Researcher: The target is the type VII secretion system protein EssD-like domain-containing protein from Bacillaceae: MEVQKKTINELKQEFSLKSVGARETGKDLVGKVESGKQAKPEHIIKGEYRLKPNIKYNSNGYDYSTDGLGRINSAKGKLQLGEGNRNTTHQIKTGGEDRKQGDHGGHLIAHIFGGSGLVDNMVPMNGKLVNQGYYRQLEISWKTAIEAGQEVIVNVTPKYKGDSLRPTEFVVKYTIDGKEIRKRLDNP

The starting nanobody, numbered sequentially rather than by an antibody scheme, is: QVQLQESGGGLVQAGDSLRLSCAASGRTSRIEAMGWFRQAPGKEREFVAASSDKTFYADSVKGRFTISRNNAKNTVYLQMNSLKPEDTAVYYCVAMVMIIEDDPDDTSIRAYWGQGTQVTVSS

Here is the predicted structure of the unmutated complex.
């Protein structure tokens, strides 16, 4: 049986449809002639690189929630290979002054799974040890599982102390073909 | 628990070299990475270098600092060359240790820290 592969354009169309459906439920799409404004997520505070507090939202097909300080405390969904949007400004601005030197704006749901490149899917992570280290190793293991035809469902929970926008650890729960696995990763 | 003992800090002049050592003891069988962070006065603790299946360096030290590891002794070393006044800090050893909780499918990676060793680079 031949393995079905999606082109980059087909994945981009899927993300566009999901984003429009999630962000503009019940809205008229006439505003699409206002270039760029139709894609502006309502869960991001206008004019800021911060999220609305105490909400649930969908971004690129994944489900998220925020706490009372507008910090992401859940990112979950079924992983599919894809290509997320890029935004260098959002990546740099994630976490504001709570970033440590050497941090990256790290995706909670990786770009290779179609995760958003906006602050709605990013937190400060130790760049070398976490984002490029053991968090990436975990993402690679998920990609390998998906390429082997397995179902991967994830729920990533960043944990915080005090009022900091920088997580101190990540609780990563996931299943591979229904087998439950939990990992807790410090963010030094 | 894992205990870390740093050594090798001191006062040197700009352009000098120092070699830091950190030995891990205790339950060391699950050390996934060892490395170094530093904290200058009035600043947040920042990543310097780590050794796992590969080596990582902060951009600010790449080419000047070299991390190495003796896995048999659970010891990590930081060779610091061409030191600058900006390298003045307390250097902390870290070990990233995998802990198996109640269930083999329930694991953690936890950071364990040394007490730190002072490095002072005068101009």
């Amino acid at each position: 049986m031949e393995v079905q592969k999606k082109t980059i354009n087909e994945l981009k169309q899927e993300f566009s449809l999901k984003s429009v459906g999630a962000r503009e439920t019940g809205k008229d799409l006439v505003g699409k002639v206002e270039s760029g404004k139709q894609a502006k997520p309502e869960h991001i505070i206008k004019g800021e690189y911060r999220l609305k507090p105490n909400i649930k939202y969908n971004s690129n097909g994944y489900d998220y929630s925020t706490d009372g300080l507008g910090r992401i405390n859940s990112a979950k969904g079924k992983l599919q290979l894809g290509e997320g949007n890029r935004n260098t400004t959002h990546q740099i601005k994630t976490g504001g002054e709570d970033r440590k030197q050497g941090d990256h704006g790290g995706h909670l749901i990786a770009h290779i799974f179609g995760g958003s490149g906006l602050v709605d899917n990013m937190v400060p992570m130790n760049g070398k040890l976490v984002n490029q280290g053991y968090y990436r190793q975990l993402e690679i293991s998920w990609k390998t599982a998906i390429e082997a035809g397995q179902e991967v469902i994830v729920n990533v929970t960043p944990k915080y102390k005090g009022d900091s926008l920088r997580p101190t650890e990540f609780v990563v729960k996931y299943t591979i073909d229904g087998k439950e696995i939990r990992k807790r990763l410090d963010n030094p | 628990q894992v205990q870390l003992q740093e050594s090798g800090g001191g006062l040197v002049q700009a352009g000098d070299s120092l070699r830091l050592s950190c030995a891990a003891s205790g339950r060391t069988s699950r050390i996934e990475a060892m490395g170094w962070f530093r904290q200058a006065p009035g600043k947040e603790r920042e990543f310097v270098a780590a050794s796992s299946d590969k080596t990582f360096y902060a951009d600010s030290v790449k080419g000047r600092f070299t991390i190495s590891r003796n896995n048999a002794k659970n010891t990590v070393y930081l060779q610091m060359n061409s030191l600058k006044p900006e390298d003045t800090a307390v250097y902390y050893c870290v070990a990233m240790v995998m802990i198996i909780e109640d269930d083999p499918d329930d694991t953690s990676i936890r950071a364990y820290w040394g007490q730190g060793t002072q490095v002072t680079v005068s101009s």

Modeller: Every structure and binding effect here is a computational prediction, with no experimental measurement behind it.

Researcher: What does A50M+D105K do to the nanobody?

Modeller: It gives a large predicted loss, with no reliable binding pose. A50 in CDR2 originally rests against target L129, while D105 in CDR3 forms a salt bridge with target K179. Methionine may crowd the first site and lysine may be repelled at the second, but their effects cannot be separated.

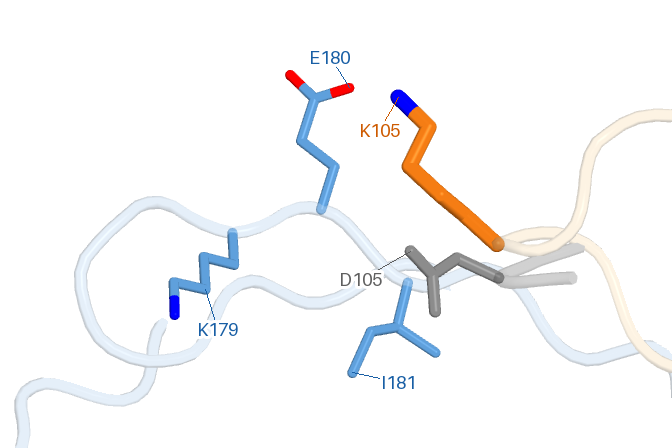
D105K beside target K179, E180 and I181, with the old side chain gray, the new one orange and target residues blue. Only one of the repeated predictions is pictured each time, with dashes for its possible hydrogen bonds; a bond that most other predictions lack is treated as absent in the text.

Researcher: How about E101W+A111K?

Modeller: Computed binding goes down sharply. A111 has a backbone hydrogen bond to target D186, and E101 only grazes target R184. The variant docks differently, with W101 against target I112, R136, E139 and I140, and K111 against target E14. These new contacts apparently cannot replace the original arrangement.

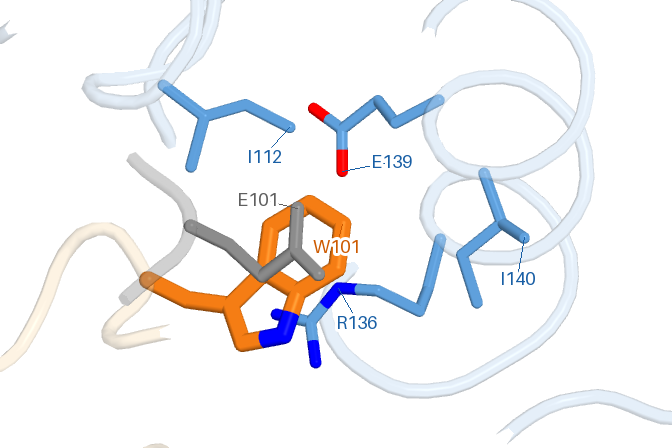
E101W near target I112, R136, E139 and I140, with the old binder overlaid on the new pose.

Researcher: And K54G+D106S?

Modeller: This is expected to be a much weaker binder. Position 54 has no stable target contact either way. Serine at 106 gives up the salt bridge to target R184 and most contact with R182. The pose shifts, and binder D105 leaves target I181. The missing charge is a plausible cause, though glycine could also loosen CDR2.

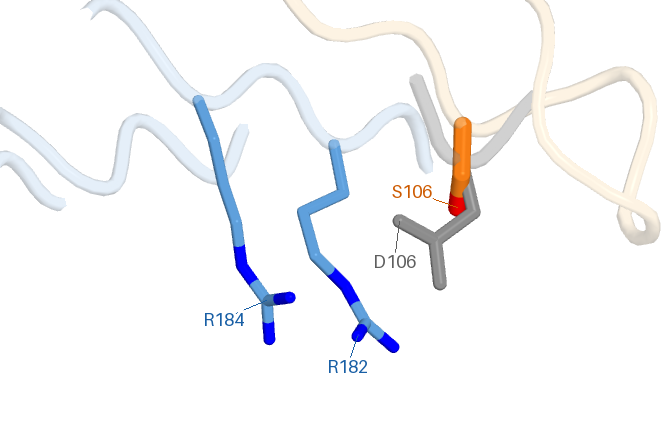
D106S beside target R182 and R184.

Researcher: What happens with F56S+S108G?

Modeller: The pair is predicted to be strongly deleterious. Position 56 still touches target K128, and 108 remains peripheral. Elsewhere, binder D105 trades target K179 and I181 for R182 and R184, and binder M98 replaces M96 against target Y134. Either losing the ring or making CDR3 more flexible could drive this rearrangement.

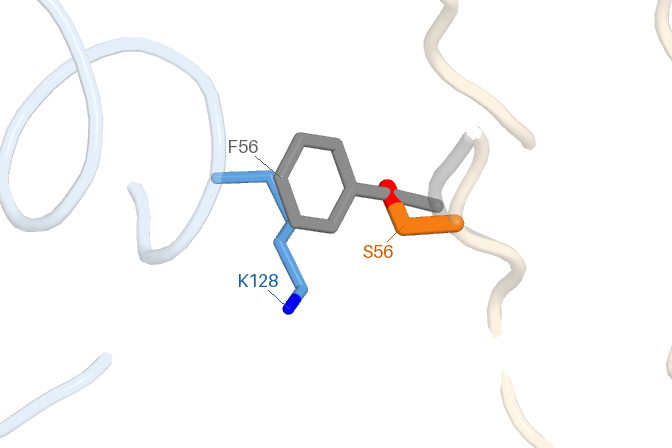
F56S beside target K128, with the old binder overlaid on the new pose.

Researcher: What about D105L alone?

Modeller: It is predicted to be neutral, so the starting design remains the incumbent. Leucine loses the salt bridge but lies against target K179 and I181 and keeps the backbone hydrogen bond with target R182. The charge at 105 appears dispensable.

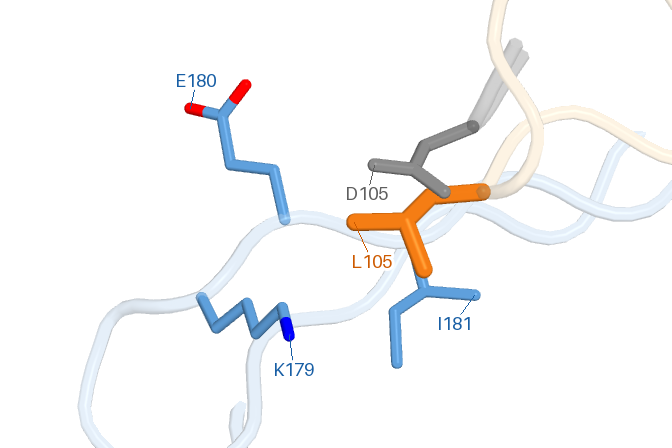
D105L beside target K179, E180 and I181.

Researcher: How does S52F+D59S fare?

Modeller: It brings a predicted gain and becomes the incumbent. S52 has no lasting contact, whereas phenylalanine covers G133, Y134 and Q137 on a target helix. Binder D53 also gains a hydrogen bond to target Q137, and binder F56 reaches target Q132. Position 59 stays out of contact, so the ring is the likelier contributor, perhaps because glycine leaves room on the helix for a flat side chain.

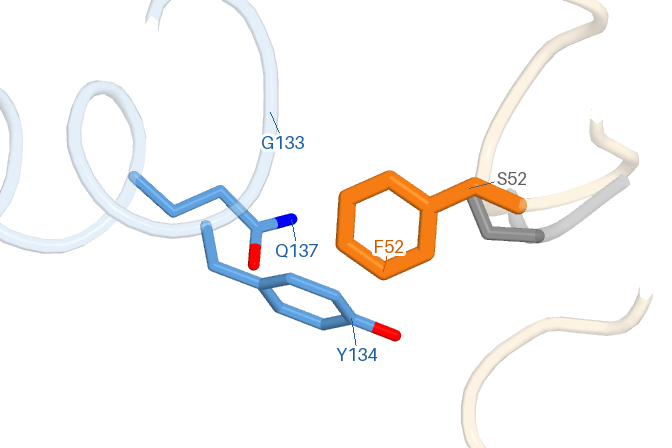
S52F beside target G133, Y134 and Q137.

Researcher: What does E32V do on that background?

Modeller: Computed binding goes up, and the change is kept. In CDR1, E32 sits against target Y134, while valine makes no steady contact. Removing a charge from beside an aromatic surface may lower the cost of shedding water, but the contacts alone do not explain the gain.

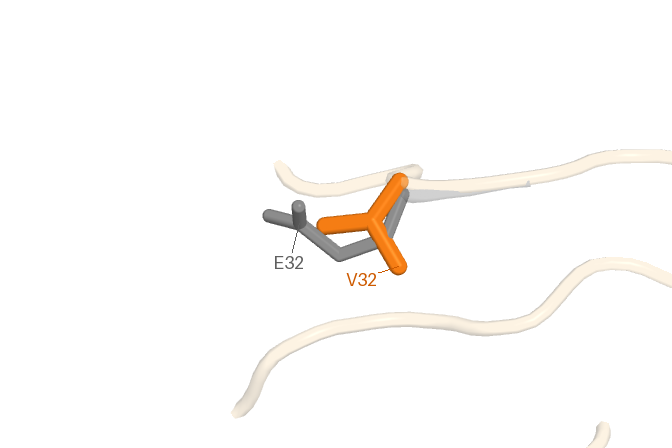
E32V, with the old binder overlaid on the new pose and no target residue close enough to draw.

Researcher: And F52L+R110E?

Modeller: The predicted loss is large, and no credible pose emerges. The variant removes both the ring on the target helix and the arginine that forms salt bridges with target E169 and D186. Glutamate would face those same acids, so repulsion is a reasonable suspect.

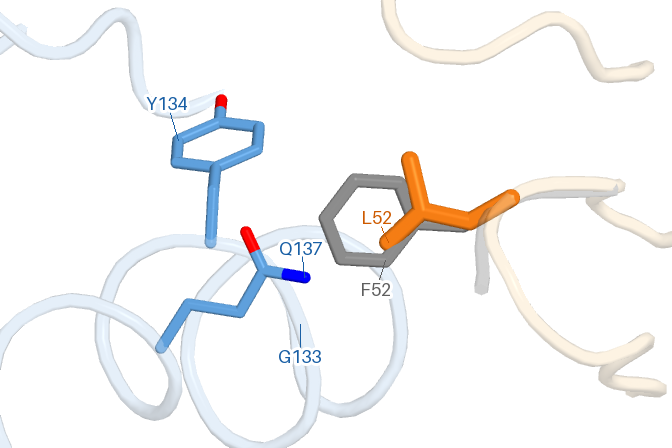
F52L near target G133, Y134 and Q137, with the variant overlaid on the earlier pose.

Researcher: What comes of D105Y?

Modeller: Computed binding is about level, and the incumbent stays. Like leucine, tyrosine gives up the salt bridge but keeps contact with target K179 and I181 and the backbone bond to R182. The extra bulk seems tolerated without adding anything.

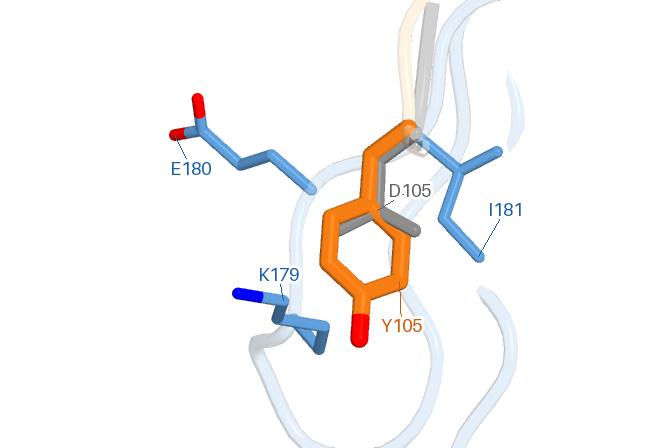
D105Y beside target K179, E180 and I181.

Researcher: And the combination F52L+D105Y?

Modeller: That is expected to be a weaker binder. Leucine at 52 touches target G133 but no longer Y134 or Q137, while Y105 keeps its packing and adds a hydrogen bond to target K179. Since D105Y alone is neutral, the loss points to F52L. It is milder than with F52L+R110E, suggesting that R110E does harm of its own.

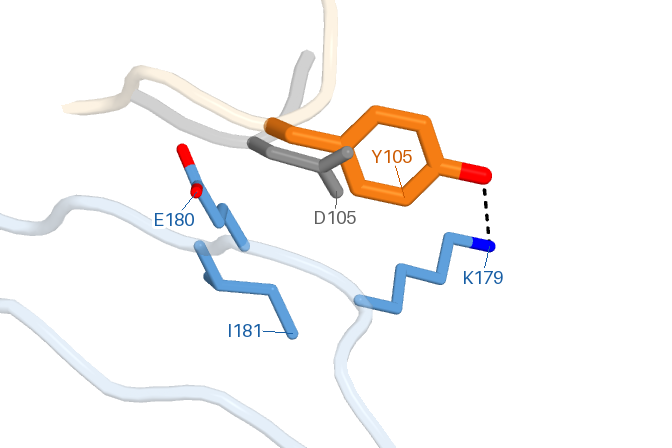
D105Y near target K179, E180 and I181, with the old binder overlaid on the new pose.

Researcher: What about I109H+A111R?

Modeller: Computed binding falls steeply, leaving no dependable pose. I109 normally nestles against target Y134 and L185 and pairs its backbone with target R184 and D186, while A111 also bonds to D186. A polar ring in that hydrophobic site, a long arginine nearby, or both could disrupt the strand pairing.

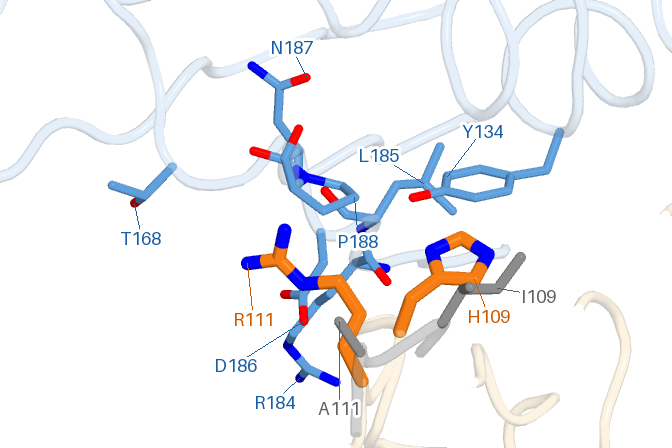
I109H+A111R near target Y134, R184, L185 and D186, with the variant overlaid on the earlier pose.

Researcher: How does A33Y do?

Modeller: It is predicted to be strongly deleterious. Alanine only brushes target L129, whereas tyrosine contacts L129, G133 and Y134 and hydrogen bonds to the Y134 backbone. However, binder F52 loses target Y134, F56 loses target Q132, and E101 loses a salt bridge to target R184. The large ring seems to make its contacts at the expense of existing ones.

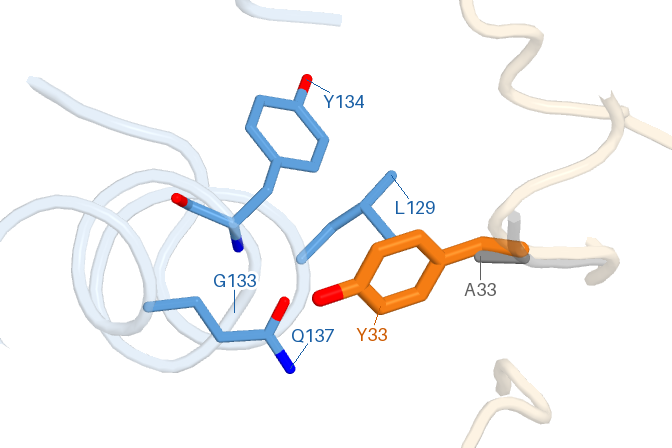
A33Y beside target L129, G133, Y134 and Q137.

Researcher: And A33I+S108D?

Modeller: The pair is predicted to be neutral and is not kept. I33 reaches target L129 and G133, D108 adds a salt bridge to target R184, and the framework gains hydrogen bonds to target Q101. Meanwhile, binder F37, F52 and F56 lose target P188, Y134 and Q132, respectively. Gains and losses may cancel.

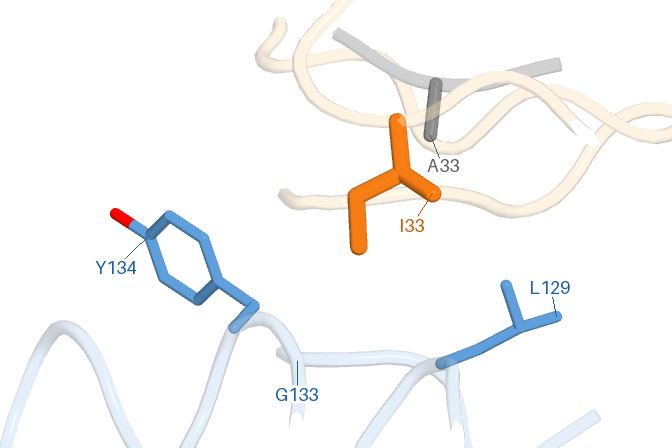
A33I beside target L129, G133 and Y134.

Researcher: What does D53Y+S59D give?

Modeller: It is expected to be a stronger binder and becomes the incumbent. D53 by now hardly reaches target Q137, whereas tyrosine lies against it and hydrogen bonds to the backbone of target Q132. S59D restores the starting residue, still without target contact, so Y53 is the likelier source. The gain comes despite binder K62 approaching the similarly charged target K128.

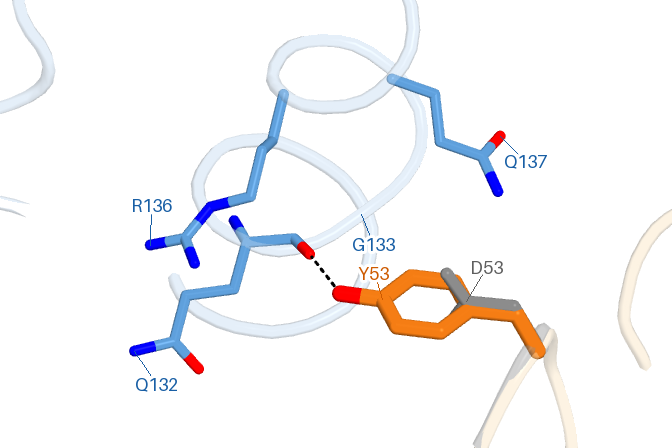
D53Y beside target Q132, G133, R136 and Q137.

Researcher: What happens with Y53F?

Modeller: Computed binding is essentially unchanged, so Y53 stays. Phenylalanine lacks the hydrogen bond to target Q132 but rests on target G133 and Q137. This suggests that the ring matters more than its hydroxyl.

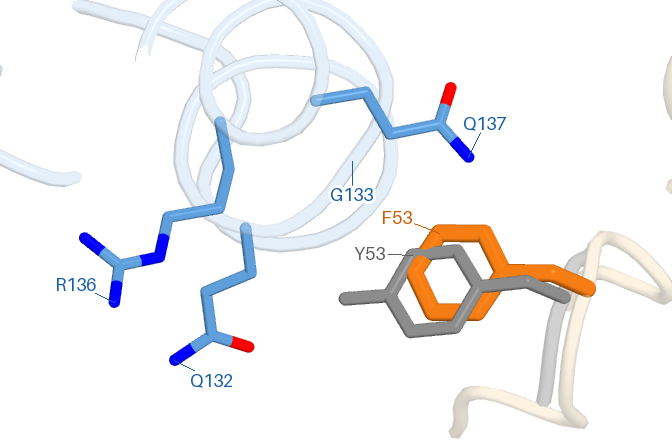
Y53F beside target Q132, G133, R136 and Q137.

Researcher: How about Y57E+D105S?

Modeller: There is no clear predicted gain or loss, and the incumbent stands. Either residue at 57 only skims target K128. S105 loses target K179 and I181 but keeps the backbone bond to R182, as leucine and tyrosine do. That bond may be this position's main contribution.

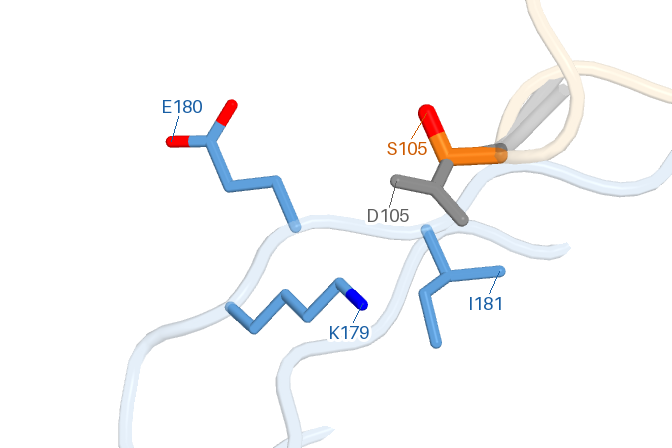
D105S beside target K179, E180 and I181.

Researcher: Which design is best overall?

Modeller: The one carrying E32V+S52F+D53Y, which has a confidently modelled interface and is expected to be a much stronger binder than the start: QVQLQESGGGLVQAGDSLRLSCAASGRTSRIVAMGWFRQAPGKEREFVAASFYKTFYADSVKGRFTISRNNAKNTVYLQMNSLKPEDTAVYYCVAMVMIIEDDPDDTSIRAYWGQGTQVTVSS

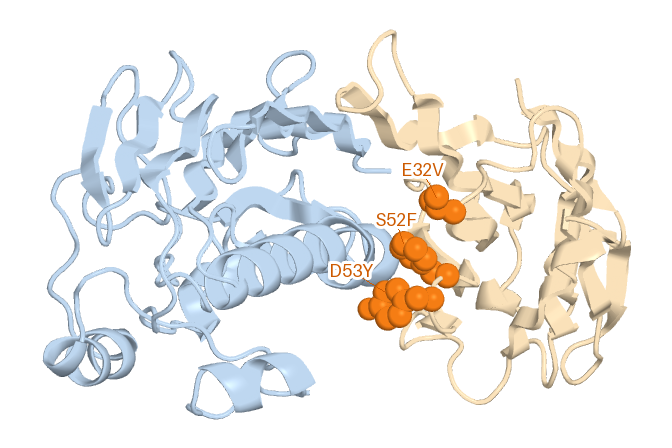
The final complex, with the target pale blue, the binder pale orange and the side chains changed by E32V+S52F+D53Y as orange spheres.

Researcher: What does this target want from a binder?

Modeller: The predictions favor a CDR3 that pairs with target strand residues R182 to D186 through the backbone at binder positions 105, 107, 109 and 111. They support keeping hydrophobic I109 against target Y134 and L185, acidic D106 by target R184, and basic R110 by target E169 and D186, although the evidence for each comes from paired changes. Binder position 105 accepts aspartate, leucine, tyrosine or serine.

Against the target helix around G133 and Q137, they favor aromatic rings at binder 52 and 53, with valine over glutamate at 32. Binder F47, A50 and F56 cover target K128 and L129, while binder F37, M96 and W113 surround target P188. The predictions argue against tyrosine at binder 33 and leucine at 52 and, less directly, against an acid at 110, long basic side chains at 111 and extra bulk at 50. New contacts appear most useful when they leave the existing ones in place.